Designing a minibinder against a bacterial thioredoxin-dependent peroxiredoxin

This site on a bacterial thioredoxin-dependent peroxiredoxin poses a mixed chemical problem. Much of it is loop, with hydrophobic side chains lying near positive charges and polar backbone groups. A binder has to cover the greasy parts without leaving buried polar groups unpaired.

Target sequence: MSWLWSDPLPVGTQAPDFSVSDEHGHPARLYNLRGHNVVLIFYPGDNTSVCRAQLCEFRDRWQQAKQRNTLVFGVNPGNAGSHISFREKNNLPFPLLIDAGRAIASSYQCNGLIVKRTVYLIDAKGVIRYAKRGKPSVEEVLAAAR

Starting binder, a helical protein of 66 residues: SALYDALIAFARKHGLNPDKFPEFRSKARKVYNKLLREFGGDKKKALETLMRYMESIKDDIIDWFN

Predicted structure:
Amino acid sequence: MSWLWSDPLPVGTQAPDFSVSDEHGHPARLYNLRGHNVVLIFYPGDNTSVCRAQLCEFRDRWQQAKQRNTLVFGVNPGNAGSHISFREKNNLPFPLLIDAGRAIASSYQCNGLIVKRTVYLIDAKGVIRYAKRGKPSVEEVLAAAR
Amino acid sequence: SALYDALIAFARKHGLNPDKFPEFRSKARKVYNKLLREFGGDKKKALETLMRYMESIKDDIIDWFN
């Protein structure tokens, strides 16, 4: 019953740290992002229809994220080339983290047969304030940002 | 095998792309093998559990393997 049906990490949980690169080789360490809200979008695959739609909705609401001091990252095990293509084809203004081996997905309870589609909002002190499976509206997610 | 037959049936039921079936089968077998270990070798329980799980996330499977 364990990992297949795990829920997202509970609201109020200290978000697990990570240190990886984005699609352009820029480092991203969660601990270094204190002071900003952080949205993590765990998505199954680059350039699939549902994943494109979800990430484009965050692109379309990018000003709202900026107004709430909120950084956005996509998280997926795809390589740099796949992420670059996905980001460029869809004009995504935020980085796509290379979660090789699904280490981040596993620590956030988003690993499965394929990555479990999940959105987290982590506050400026590193605490999870929003966690939901599926494709929640951007407005719902950003409402948790202070 | 029973696993293979169930995976073929699932792929046909949901219209998965035949060219992606080898990848789908490989991923599903890894999950099945883990369930088999968790259930002490009970193949029937492992298979039933796998099929319930895949149906619960079928829209994402279809999106990935279509």

The binder meets the target with its second and third helices. It faces the target's N-terminal residues M1 to W5, the stretch from P44 to C51, and a loop carrying L113, I114, K116 and R117, with R102 and R133 nearby. All structures and binding outcomes here are computed predictions, and none is measured. Each variant is made from, and compared with, the best design so far, called the parent sequence. Substitutions always refer to the binder.

1. Once T49→W is made in helix 3, the predicted interaction with the target is about the same as in the parent sequence. The threonine rests against target W5, and the tryptophan keeps that contact while reaching target M1. A chain terminus is often mobile, which may be why covering more of it brings no clear benefit. T49 stays.

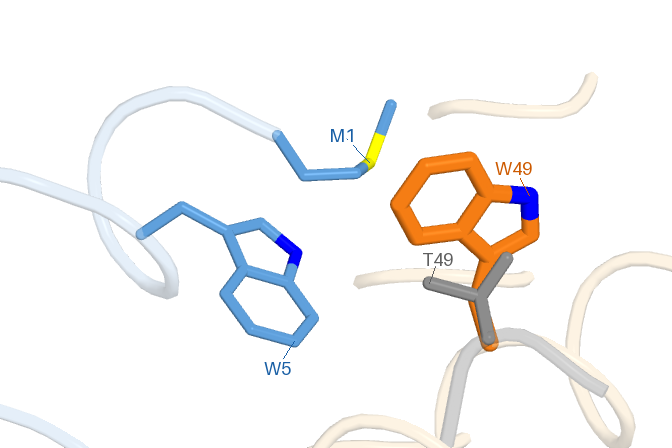
T49→W beside target M1 and W5, with the old side chain in gray, the new one in orange and the target's residues in blue. Throughout, dashed lines are the polar contacts of just the one model drawn; a bond that most other predictions lack is treated as absent in the text.

2. K34→L, in helix 2, ties with the parent sequence in predicted binding. Both side chains lie against target W3, and binder E38 gains contact with target M1, including a backbone hydrogen bond. Lysine's hydrocarbon stem can cover an aromatic ring, so leucine probably offers little that is new. K34 stays.

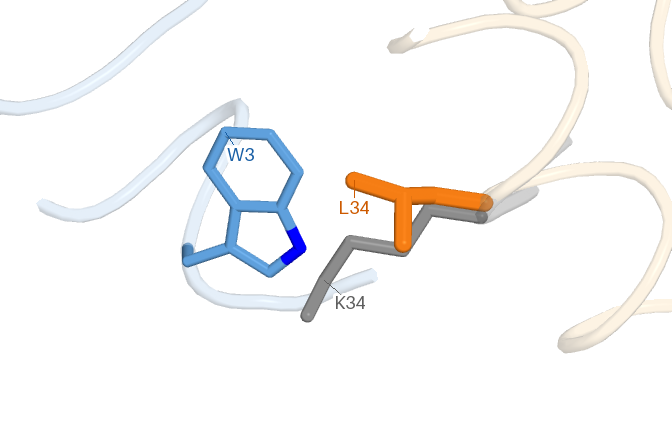
K34→L next to target W3.

3. Combining K27→I in helix 2 with D63→Q in helix 3 greatly hurts predicted binding. In the parent, K27 touches target L113, close to the like charge of target R102. D63 hydrogen-bonds to target T48 and the backbone of S49 and V50, and forms a salt bridge with R117. A short carboxylate suits backbone NH groups at the start of a helix, and the longer, neutral glutamine may fit them poorly. The variant cannot be placed reliably on the target, however, and the two effects cannot be separated. Neither substitution is kept.

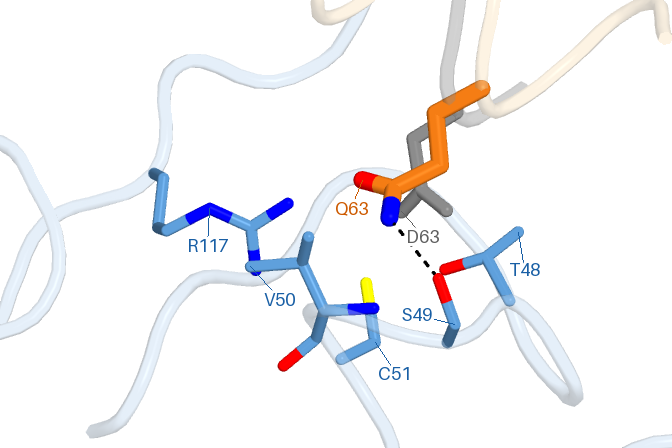
D63→Q with target T48, S49, V50, C51 and R117.

4. Versus the parent sequence, the variant with Y53→F and D63→N, both in helix 3, is predicted to be the weaker binder. Y53 lies against target L4, W5 and L113 and hydrogen-bonds to the L113 backbone. Phenylalanine lacks the hydroxyl for that bond, while asparagine keeps the shape of D63 without its charge. Either loss could matter, but the modelled complex is too uncertain to show the new contacts. The parent is retained.

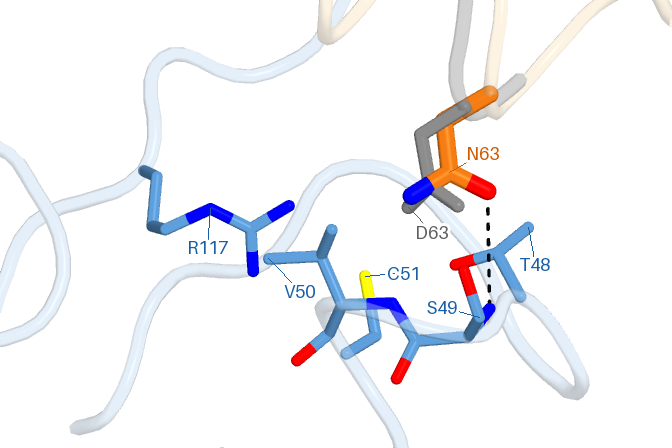
D63→N with target T48, S49, V50, C51 and R117.

5. One would expect the variant with K27→R in helix 2, plus M54→I and I57→W in helix 3, to bind more tightly than the parent sequence. R27 still touches target L113 and still sits near R102, but adds a hydrogen bond to the L113 backbone. I54 meets L113 as the methionine does. I57 has no lasting contact, whereas W57 reaches target K116, and a broad aromatic ring is a good partner for a long cationic side chain. Binder I61 also comes against target I114. The gain belongs to the three substitutions jointly, and all are carried forward.

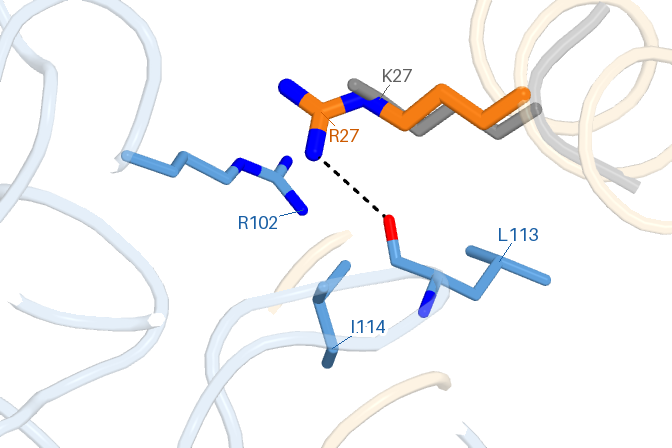
K27→R with target R102, L113 and I114.

6. Once L35→V in helix 2 and I61→M in helix 3 are made, the predicted interaction is strengthened. The smaller V35 gives up target M1 but keeps L4. The flexible M61 spans target L113 and I114, where isoleucine reaches only I114. Binder E38 shifts its hydrogen bonding from target M1 to S2 and the W3 backbone, and D63 loses its salt bridge to R117, which therefore seems dispensable. Fuller coverage of the hydrophobic loop is a plausible reason for the gain, though neither substitution is tested alone. This variant becomes the parent sequence.

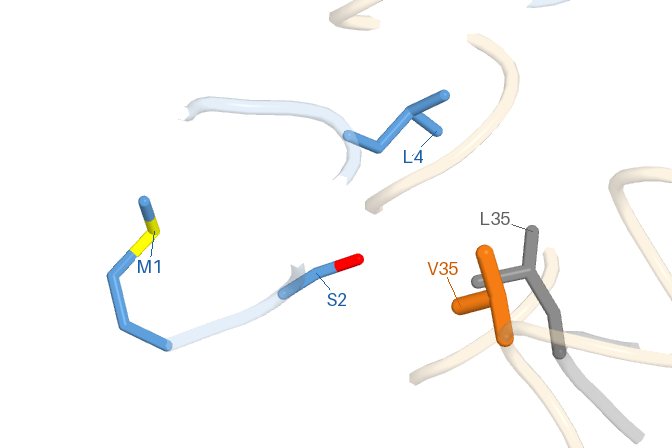
L35→V with target M1, S2 and L4.

7. For Y53→P with D60→S, both in helix 3, predicted binding favors the parent sequence by a wide margin. Proline removes the tyrosine's ring and hydroxyl and tends to disrupt a helix. D60 touches target P44 and R117 and forms a salt bridge with the latter, which serine cannot do. No trustworthy complex emerges, so these explanations rest on chemistry alone. Both substitutions are dropped.

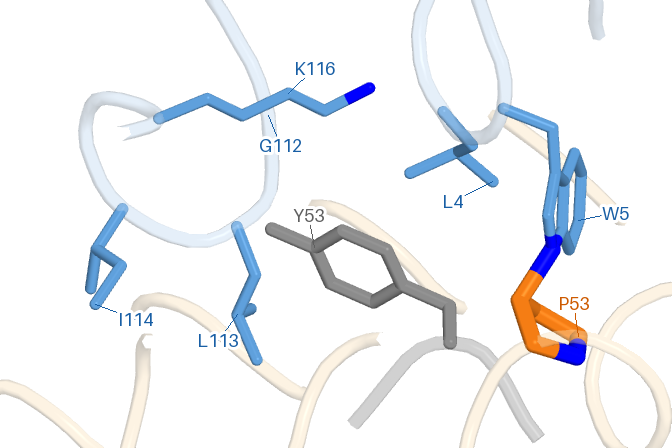
Y53→P with target L4, W5 and the loop around L113.

8. The set V35→L, W57→S and M61→I badly hurts predicted binding. Positions 35 and 61 return to their starting residues: L35 still meets target L4, but I61 keeps only I114. W57, which in the parent lies against target K116, R117 and R133, gives way to a serine with no persistent contact. The salt bridge from binder D63 to R117 returns without rescuing the variant. Uncovering the basic patch probably contributes, alongside the reversal of the earlier gain. The parent stands.

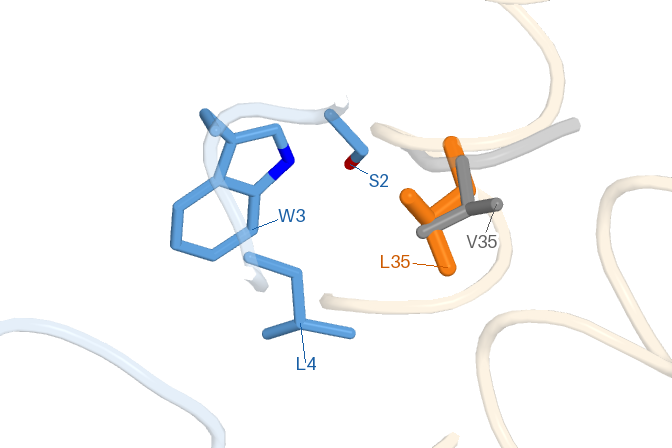
V35→L with target S2, W3 and L4.

9. Versus the parent sequence, the variant with F24→Y and A28→T in helix 2 is predicted to be a much weaker binder. Both original residues only graze target L113. T28 does the same, while Y24 meets I114. Binder R27 gains contact with target R102 and hydrogen bonds to N111 and the G112 backbone, but W57 loses R117 and R133, and E38 loses its bond to W3. The added bulk and polarity may shift the binder, so that new contacts come at the expense of more useful ones. Neither substitution is kept.

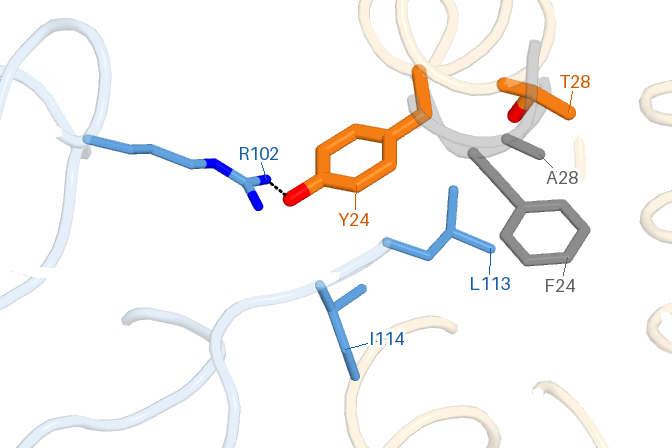
F24→Y and A28→T with target R102, L113 and I114, the old binder overlaid on the new pose.

10. One would expect the variant with A28→M and V31→R, both in helix 2, to bind far more weakly than the parent sequence. M28 makes fuller contact with target L113, but binder R27 no longer rests against that leucine. V31 sits between target L4 and L113. Arginine there loses L4, picks up W3 and brings another positive charge near target R102. Crowding and repulsion are both plausible causes, and the parent is retained.

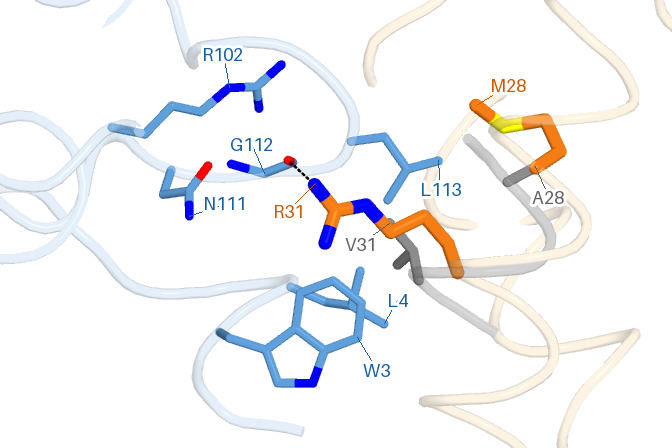
A28→M and V31→R with target W3, L4, R102 and L113.

11. Once R27→N in helix 2 and F65→Y in helix 3 are made, the predicted interaction is undermined. N27 still touches target L113 and removes the like charge near R102, but lacks the hydrogen bond to the L113 backbone. Y65 meets target L113 and I114 just as phenylalanine does. The missing bond is the visible difference, although a hydroxyl on this hydrophobic surface could also carry a cost. R27 and F65 stay.

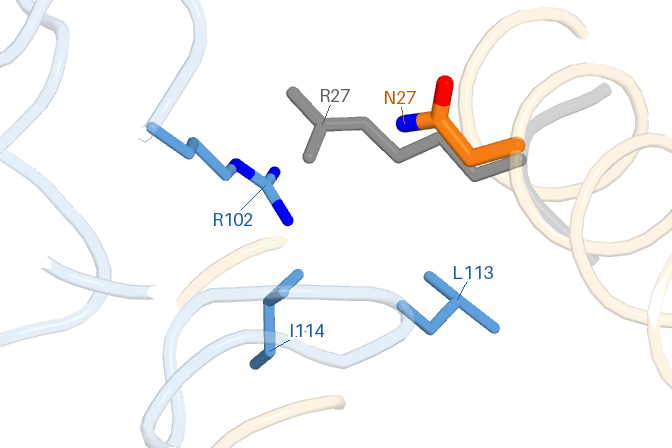
R27→N with target R102, L113 and I114.

12. For A28→K, Y53→F and D63→F together, the predicted advantage lies heavily with the parent sequence. Lysine puts a long, charged side chain where alanine just brushes target L113. The phenylalanines cannot make the hydrogen bonds that Y53 forms with the L113 backbone and D63 with target T48, S49 and V50. The binder's placement is too uncertain to say which change matters most, and all are discarded.

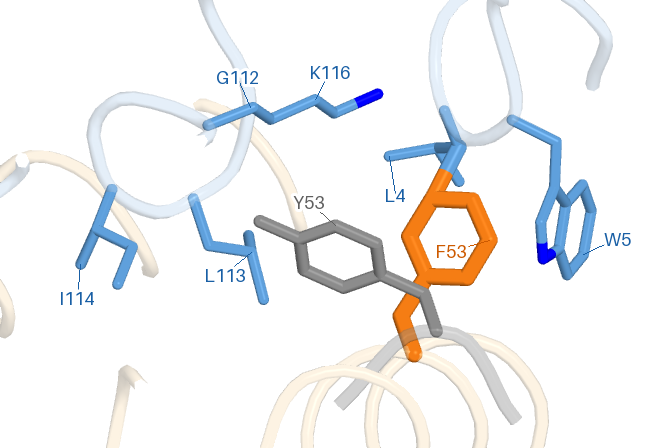
Y53→F with target L4, W5 and the loop around L113.

13. R52→Q, in helix 3, neither helps nor hurts predicted binding appreciably. Glutamine lies against target W5 as arginine does, so the charge appears unnecessary. Binder W64 loses contact with target P44 at no evident cost. R52 stays.

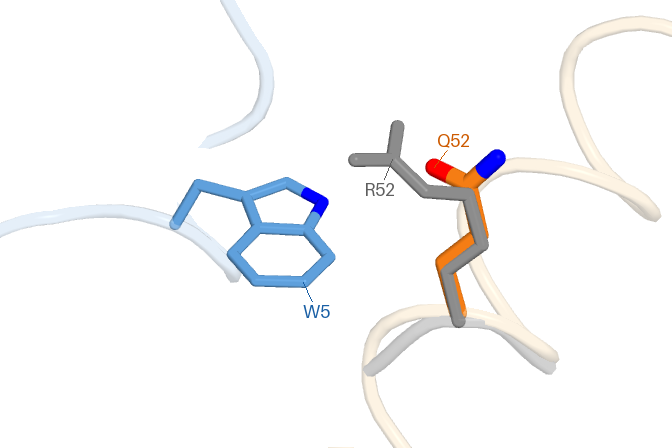
R52→Q next to target W5.

14. Versus the parent sequence, the Y53→K variant is predicted to be a far weaker binder. Lysine still reaches target L4 and W5, but loses both the packing against L113 and the hydrogen bond to its backbone. Elsewhere, small gains at target W3 and W5 accompany losses that include binder W57's contact with R117. This single substitution shows that position 53 matters in its own right, probably because tyrosine bridges the target's N-terminus and hydrophobic loop. It does not separate the ring's role from the hydroxyl's. Y53 stays.

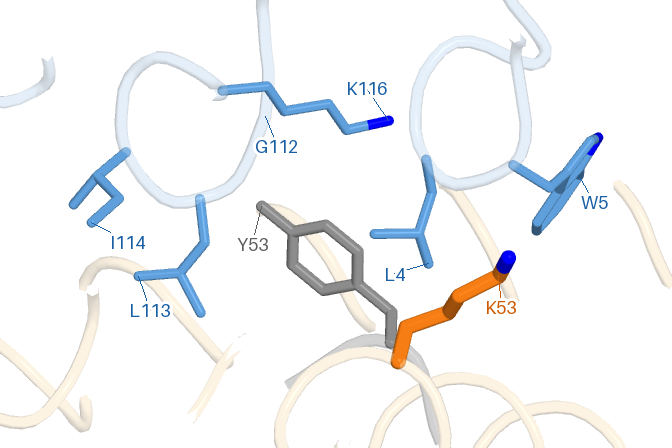
Y53→K with target L4, W5 and the loop around L113.

15. One would expect the W64→F variant, altered in helix 3, to bind more tightly than the parent sequence. Phenylalanine keeps the contacts with target P44, G45 and I114 and gives up T48. The benefit belongs to this substitution alone, yet no new contact explains it. The smaller ring may simply fit the space more comfortably. F64 is carried forward.

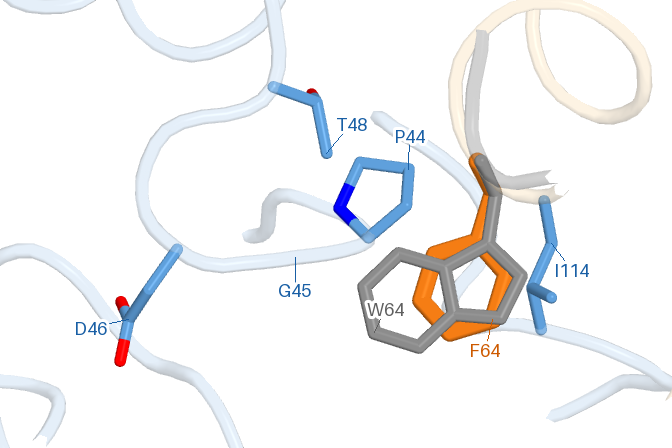
W64→F with target P44, G45, D46, T48 and I114.

16. Once R52→A is made, the predicted interaction is essentially preserved. Alanine no longer holds contact with target W5. Since arginine, glutamine and alanine all fare similarly, that contact probably contributes little. The parent keeps R52.

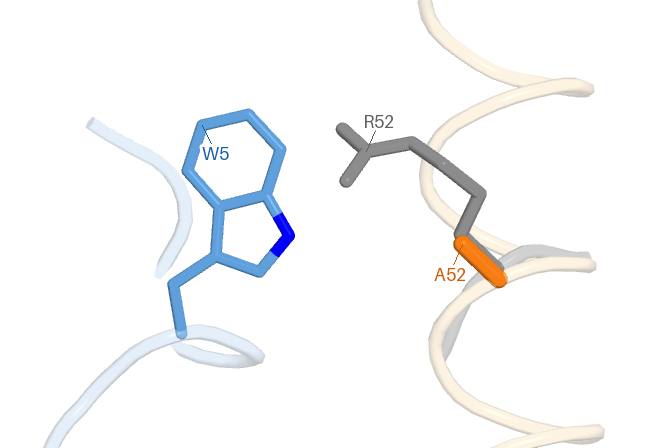
R52→A next to target W5.

17. For E23→L and R27→I in helix 2, with W57→Q in helix 3, predicted binding favors the parent sequence. Neither residue at position 23 makes lasting contact with the target. I27 touches target L113 but cannot hydrogen-bond to its backbone, and Q57 loses K116, R117 and R133. Binder Y53 also loses its bond to L113, F24 slips off that leucine and D60 leaves P44, although D63 regains its salt bridge. The losses fit roles for both R27 and W57 without isolating either. None of these substitutions is kept.

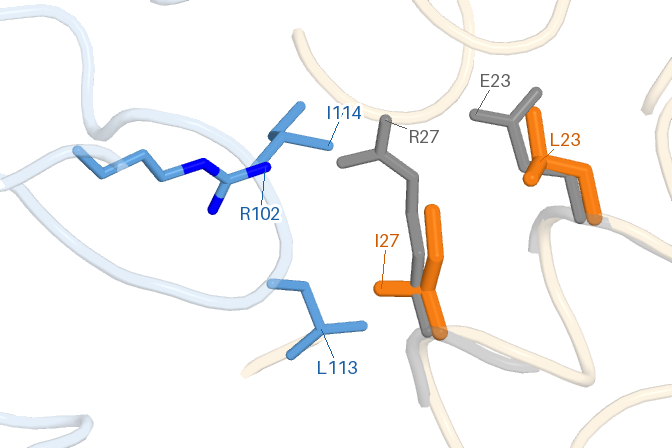
R27→I and E23→L with target R102, L113 and I114.

The best design overall is variant 15, carrying K27→R, L35→V, M54→I, I57→W, I61→M and W64→F. It is predicted to bind far better than the starting binder, and its interface is modelled with confidence.

Final sequence: SALYDALIAFARKHGLNPDKFPEFRSRARKVYNKVLREFGGDKKKALETLMRYIESWKDDMIDFFN

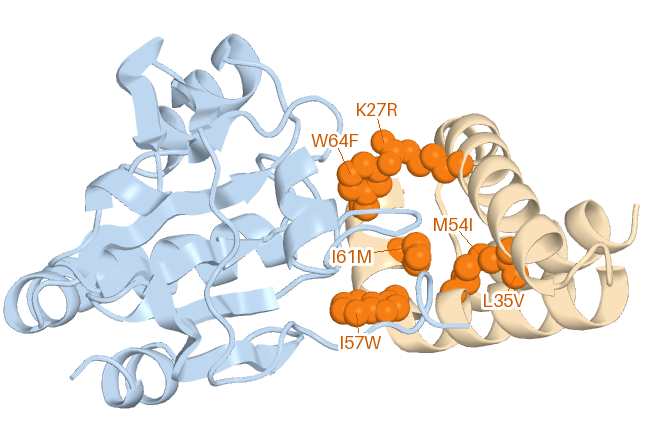
The whole final complex, with the target in pale blue, the binder in pale orange and the side chains that differ from the start as orange spheres.

The predictions favor a binder that surrounds target L113 and I114 with nonpolar side chains, here F24, V31, I54, M61, F64 and F65, while offering hydrogen bonds to the L113 backbone from Y53 and R27. The clearest single-position evidence supports tyrosine over lysine at 53 and phenylalanine over tryptophan at 64. Evidence from combined substitutions favors a broad aromatic at 57 against target K116, R117 and R133, and a compact hydrophobic residue at 35 against L4. It also favors aspartates at 60, pairing with target R117, and at 63, bonding to T48 and the backbone of S49 and V50.

Binder positions 34, 49 and 52, along the target's N-terminus, tolerate the changes tried but gain nothing clear from them. The predictions argue against enlarging A28, adding positive charge at 31, placing proline in helix 3, or trading away backbone hydrogen bonds, even to relieve the like charges of binder R27 and target R102.